# Substitutions in a nanobody directed at a DUF1902 protein

The target is a DUF1902 domain-containing protein from Alphaproteobacteria, possibly a single domain of the full protein. Its binding site combines the N-terminal segment, several strand residues, a loop and the C-terminal helix.

Target sequence: MTTSMKAKIVNVKVERHATGMFVATSQELKGLLVAKHSMDDLYKAIPQAIMEMYAVCGEDVLVTPAENGSDFYQPWIAIPAEVAKRALEHA

Starting nanobody: EVQLVESGGRLVRTGGSLRLSCAASGRIFSIVLTGWFRQAPGKEREVVAAITYGDDSTWHADFVKGRFTISRDNAKNTVYLQMNSLKPEDTAVYYCAALRVDLESEYVEVYWGQGTQVTVSS

Modelled complex:
Amino acid sequence: MTTSMKAKIVNVKVERHATGMFVATSQELKGLLVAKHSMDDLYKAIPQAIMEMYAVCGEDVLVTPAENGSDFYQPWIAIPAEVAKRALEHA
Amino acid sequence: EVQLVESGGRLVRTGGSLRLSCAASGRIFSIVLTGWFRQAPGKEREVVAAITYGDDSTWHADFVKGRFTISRDNAKNTVYLQMNSLKPEDTAVYYCAALRVDLESEYVEVYWGQGTQVTVSS
């Protein structure tokens, strides 16, 4: 019997600061802070930064962007690797 | 709500090559990972390869490393399995499965295709 498991949703807020930097933060991961000179570089860095925050807490996660975000924030999905493995093996 | 359709399975000779496709339709947003599985008669289903949608990172089972490659075409919502150096023991029904997250409930959902037969002859 396959068991459904929950993912974690990390809502990432992006702001353009007076210095011209784009800065990403999240209420779900209060230590998350990514600052880059372009949105492209920022989006490339966000999934790794999320993975690293969870790794500090001993949790390996797969990170992917969720569907369209707003101009003010974008949701990201973090799935514990063990949850993904279990879901696929028991499905 | 997600439909997966595998295609490309056929009879090939040992040493041959084949590319399988897994086309996704429906609520394909929030698919986070797609994997290929196979099941030979009398055997348990086993994972062959997987690809994550966030960074396109891939994983391959040891028994197919160097021979099979998973890849994705995001514009076509299709995941591929390139199968080279095929052996008779690769004979199986190949399935794709997609892992989707429902953002409101946060539950992980798994969807399976109906499978495509690959037969490798001596």

Numbering is sequential along each chain and follows no antibody scheme. All structures and effects on binding are computed from predicted complexes, not measured.

At the start, the nanobody's CDR3 forms backbone hydrogen bonds with target M5 and A7. CDR1 meets target T64, E67, I79 and L88, while framework residues F37 and W112 rest against the helix.

## V108I

Replacing CDR3 residue V108 with isoleucine makes predicted binding stronger. Valine pairs its backbone with target M5 and lies against that residue. Isoleucine keeps these interactions, reaches target K6 and I79, and extends the backbone pairing to T3. Nearby, binder Y107 gains contact with target T2 and S4, and binder E109 with T2.

Both side chains are β-branched and suit an extended strand, so the extra carbon probably helps by filling space. V108I is carried forward.

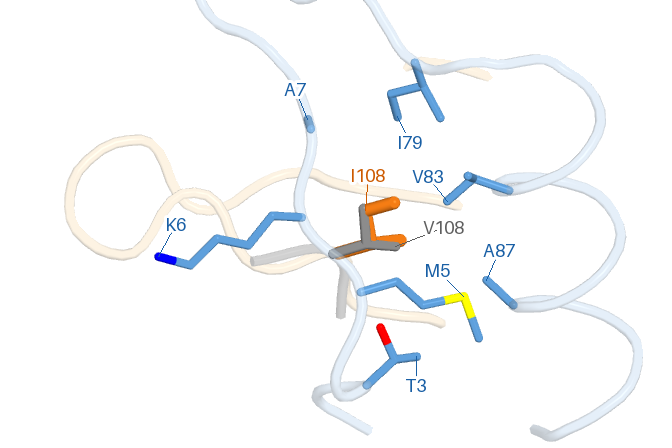
V108I, with the old side chain in gray, the new one in orange, and target residues including T3, M5, K6 and I79 in blue. Here and below, any dashes link polar atoms that lie close in one sampled model; the text goes by what most predictions agree on, which may be fewer bonds.

## L99F

L99F, also in CDR3, is predicted to be neutral. Leucine touches A84 and L88 of the target helix, whereas phenylalanine shifts to A87, L88 and A91. Other binder residues gain helix contacts, but CDR3 loses some with target T2 and K6. The gains and losses may cancel, and leucine stays.

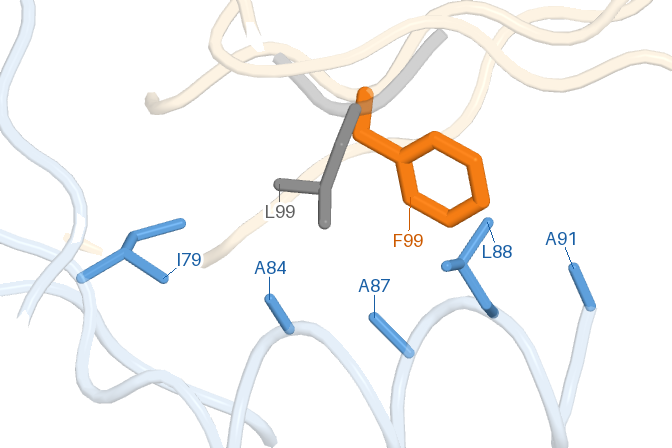
L99F beside target A84, A87, L88 and A91.

## F29D/L33W

The CDR1 pair F29D/L33W scores above the best design so far. Binder L33 only grazes target L62 and L88, while the larger tryptophan lies against both. Position 29 contacts target E67 before and after the change.

Fuller coverage of the leucines is a plausible source of the gain, although this design cannot separate the two substitutions. Both are kept.

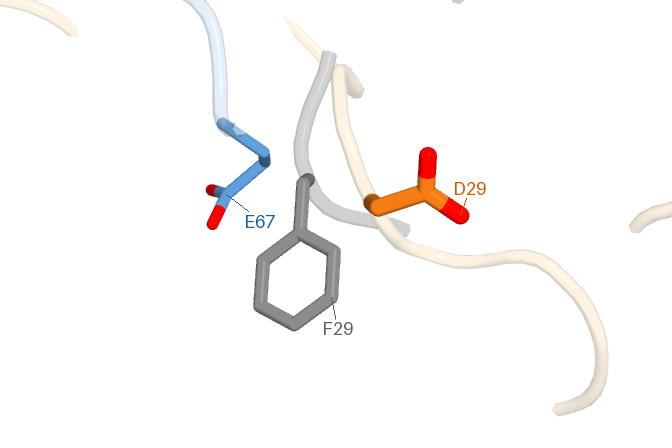
F29D next to target E67.

## S30N

The calculation favors S30N in CDR1. Serine makes only marginal contact with target E67. Asparagine sits against E67 and I77, and it hydrogen-bonds to E67 through both its backbone and its side chain. The longer amide appears to reach a stretch of loop backbone that the serine hydroxyl cannot. The best design so far now carries F29D/S30N/L33W/V108I.

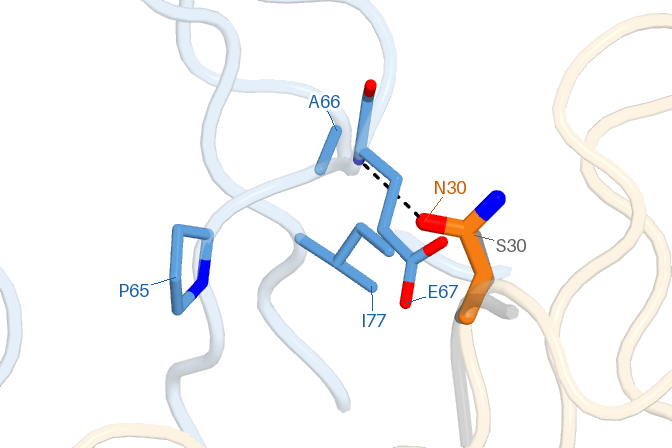
S30N with target P65, A66, E67 and I77.

## E106Q

Predicted binding is essentially unchanged by E106Q. At this CDR3 position, both residues touch target K6 and I9 and pair with the backbone of A7. Despite the nearby lysine, the negative charge seems to contribute little. Glutamate is retained.

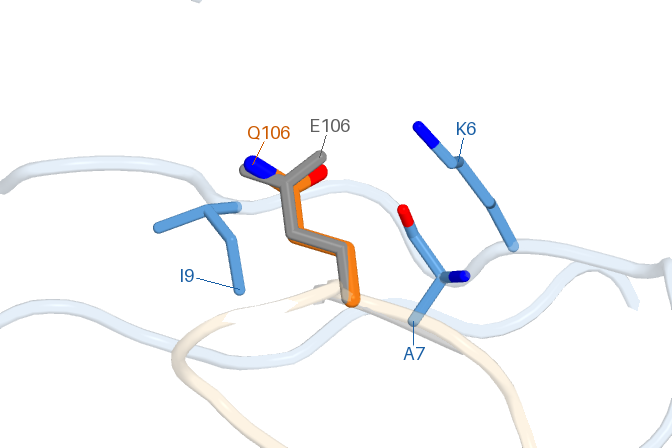
E106Q alongside target K6, A7 and I9.

## L99F in the presence of W33

Made on the current best design, L99F is strongly disfavored by the calculation. The ring keeps leucine's contacts with target A84 and L88 and adds L62, but binder I108 loses its hydrogen bonds to target T3, and binder Y107 leaves T2.

Binder W33 now also occupies the surface at L62 and L88, so crowding may explain why a previously neutral substitution becomes costly. Leucine stays.

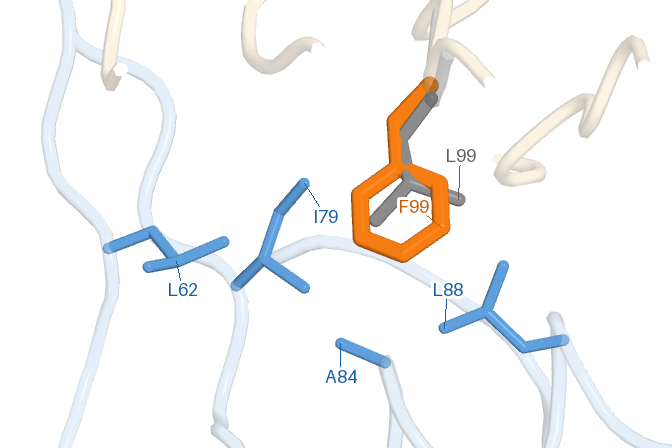
L99F among target L62, I79, A84 and L88.

## Y107W/I108M

The Y107W/I108M design scores far below the best design so far and is set aside. Binder Y107 and I108 normally cover target T2 through A7. The variant cannot be placed reliably on the target, so its contacts cannot be interpreted, nor can the loss be assigned to either substitution from this design alone.

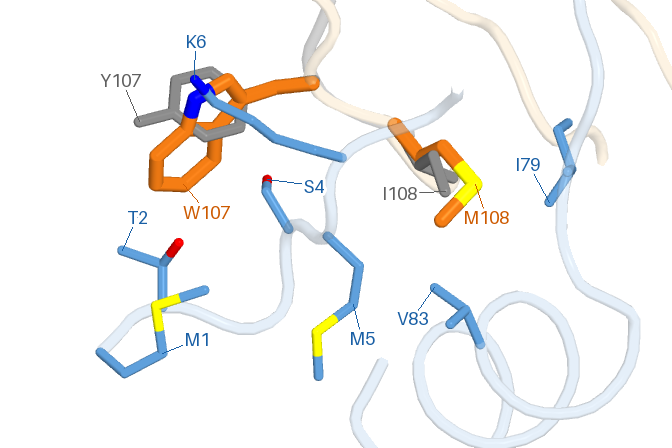
Y107W/I108M with target T2, S4, M5, K6 and I79.

## N30R

With N30R, predicted binding is much weaker. Arginine merely brushes target E67 and N68, giving up asparagine's hydrogen bonds and its contact with I77. The bonds between binder I108 and target T3 also disappear. A positive charge near E67 might look attractive, but the loop seems to need a short side chain that fits its backbone. N30 remains.

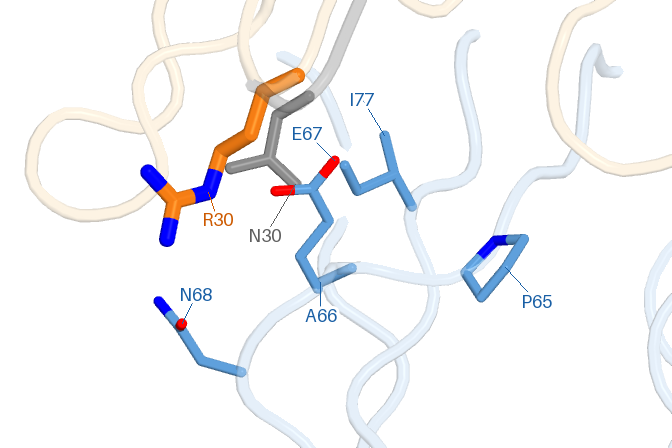
N30R near target A66, E67, N68 and I77.

## W33L/Y107D

W33L/Y107D is inferior by the score. Returning to leucine leaves only faint contact with target L62 and L88. Aspartate 107 forms a salt bridge with target K6 in place of tyrosine's broader contact with T2, S4 and K6, and binder I108 no longer bonds to T3. The salt bridge apparently fails to offset the combined losses, and neither substitution is kept.

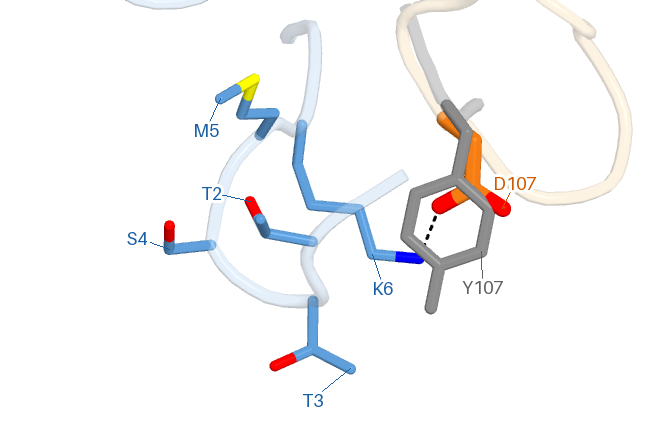
Y107D against target residues T2 through K6.

## Y107W

On its own, Y107W is predicted to be deleterious. Tryptophan still touches target T2 and K6 but loses S4, suggesting that tyrosine's smaller ring fits this segment better. Tyrosine stays. The penalty is milder than that of Y107W/I108M, which implies that methionine at 108 adds a cost, at least beside W107.

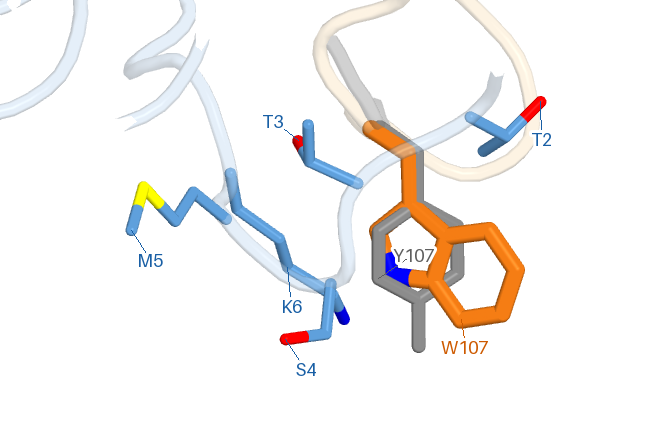
Y107W along target residues T2 through K6.

## E106I

E106I scores about level with the best design so far and is not adopted. Isoleucine preserves the contacts with target K6 and I9 and the backbone bond to A7. Since acidic, amide and aliphatic side chains perform alike here, the position probably contributes mainly through its backbone.

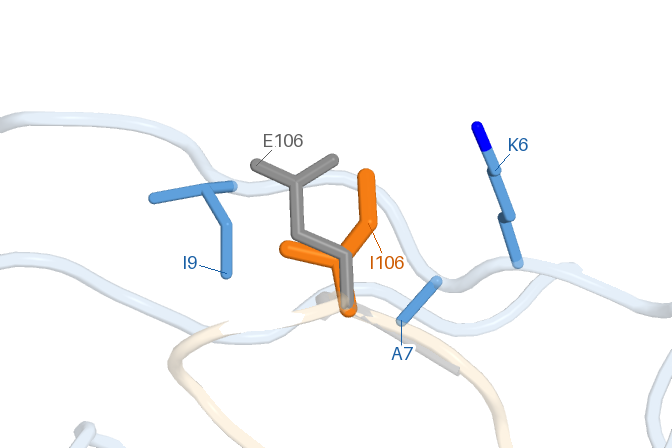
E106I with target K6, A7 and I9.

## E109R/Y111H

The calculation disfavors the CDR3 pair E109R/Y111H. Binder E109 rests against target T2 and Y111 skims M1, but neither replacement holds a consistent contact. Binder Y107 also loses T2, and I108 its bonds to T3. The target's N-terminus seems to loosen, though either substitution could be responsible, and both are dropped.

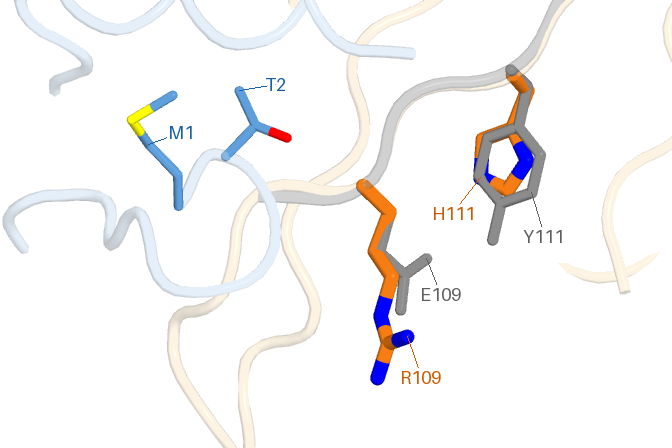
E109R/Y111H near target M1 and T2.

## L103D

Predicted binding is weaker with L103D. This CDR3 leucine lies against target A66, N68 and I77, whereas aspartate retains only a slight touch on N68. Binder N30 also sits less closely against target E67. A short, charged group is probably a poor match for the nonpolar surface of A66 and I77, and leucine is kept.

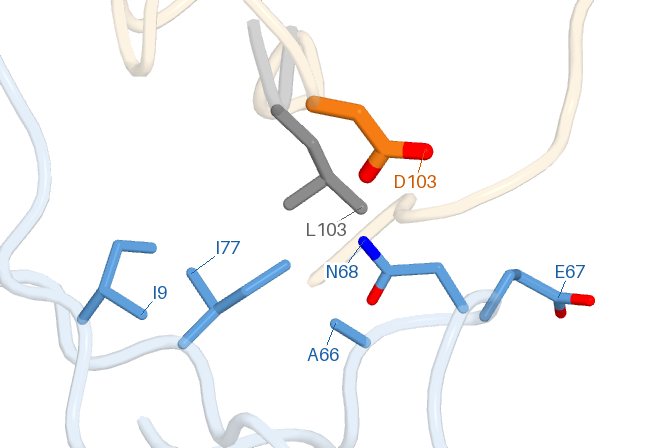
L103D beside target A66, E67, N68 and I77.

## E109D

E109D is predicted to be strongly deleterious. Aspartate keeps the charge but is one methylene shorter, and it loses glutamate's contact with target T2. Backbone pairing fails on either side, between binder I108 and target T3 and between binder V110 and target M1. Shorter reach and aspartate's low preference for strands may both contribute. E109 stays.

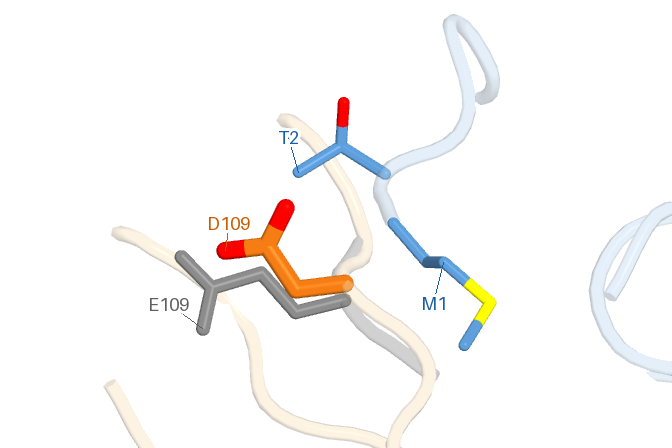
E109D with target M1 and T2.

## D29E/S105Y

D29E/S105Y is far inferior by the score. Binder D29 has only slight contact with target E67 in the best design so far, and glutamate presses closer. In CDR3, position 105 hardly engages target K6 as either serine or tyrosine. Binder Y107 loses target S4, and I108 its backbone pairing with T3.

Repulsion from E67 or a disturbed CDR3 conformation could explain the result. Neither substitution is carried forward.

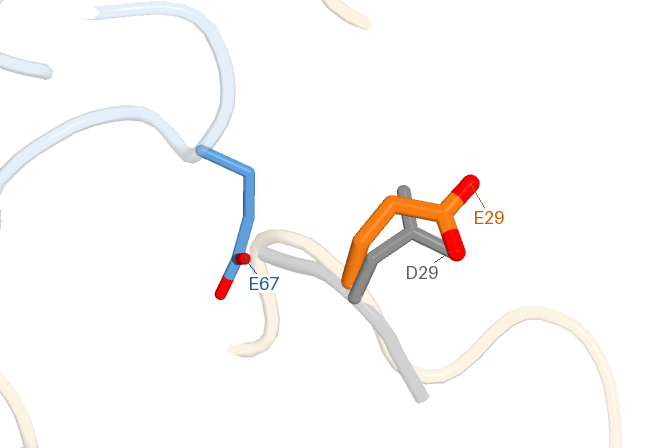
D29E beside target E67.

## N30R/V110M

Predicted binding is much weaker for N30R/V110M, and the pair is discarded. In the best design so far, N30 bonds to target E67, while V110 pairs with the M1 backbone and touches target A87, L88 and A91. The variant yields no dependable arrangement of the complex. Because N30R alone is already very costly, little can be concluded about V110M.

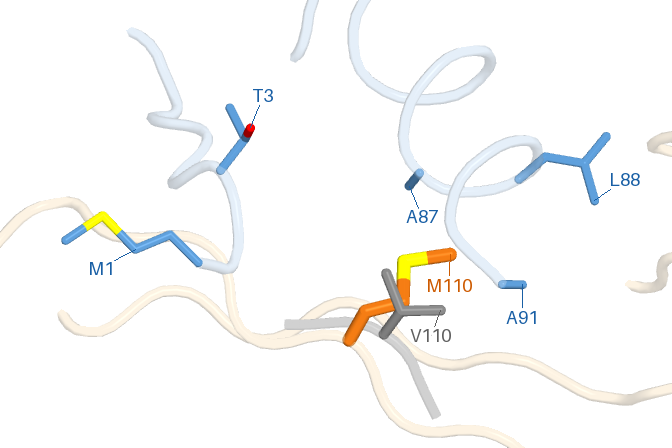
V110M among target M1, T3, A87, L88 and A91.

## L99M

The L99M design scores below the best design so far. Methionine touches target A84 and L88 just as leucine does, so the contacts do not explain the difference. Its more flexible chain may cost more to hold in place. Leucine is retained.

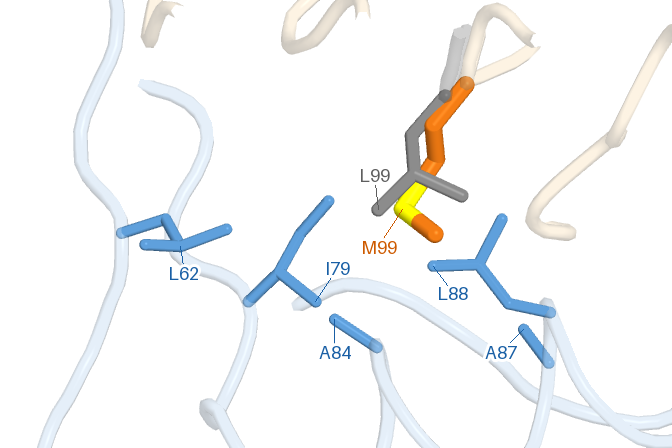
L99M with target L62, I79, A84, A87 and L88.

## N30F

N30F is strongly disfavored by the calculation. Phenylalanine contacts target A66, E67 and I77, but the hydrogen bonds to E67 are gone. Binder L103 loses A66, and CDR3 loosens at target T2 and T3. Together with the serine and arginine results, this suggests that asparagine's hydrogen-bonding geometry matters more than bulk.

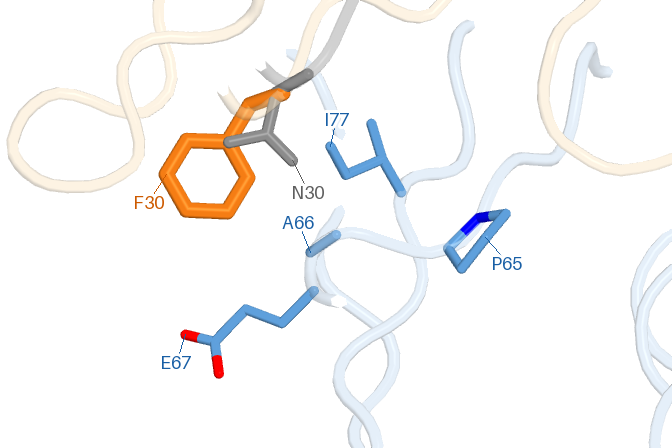
N30F against target P65, A66, E67 and I77.

## The final design and what the target favors

The best design overall is F29D/S30N/L33W/V108I. Its predicted binding is much stronger than that of the start, and its interface is modelled with moderate confidence.

Final sequence: EVQLVESGGRLVRTGGSLRLSCAASGRIDNIVWTGWFRQAPGKEREVVAAITYGDDSTWHADFVKGRFTISRDNAKNTVYLQMNSLKPEDTAVYYCAALRVDLESEYIEVYWGQGTQVTVSS

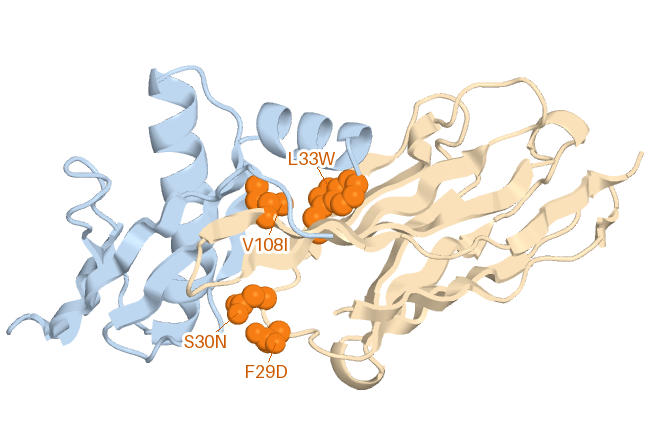
The whole final complex, with the target in pale blue, the binder in pale orange and the side chains that differ from the start as orange spheres.

The predictions favor a CDR3 that pairs backbone to backbone with the target's N-terminal segment, from M1 to A7. This stretch does best with tyrosine at binder position 107, isoleucine at 108 and glutamate at 109, while 106 tolerates varied side chains. Many of the disfavored designs lose the pairing with target T3, even when the substitution lies elsewhere.

At the target's E67 loop, the calculation prefers asparagine at binder position 30, a compact amide that can bond to the backbone. The nonpolar surfaces favor leucine at 103 against target A66 and I77, and leucine at 99 against A84 and L88. Tryptophan at 33 covers target L62 and L88, although its predicted benefit is seen only together with D29.

The substitutions to avoid, by these predictions, are arginine or phenylalanine at 30, methionine at 99 or phenylalanine there alongside W33, aspartate at 103 or 109, and tryptophan at 107. Added bulk or a complementary charge is unlikely to help if it costs hydrogen bonds to the target's backbone.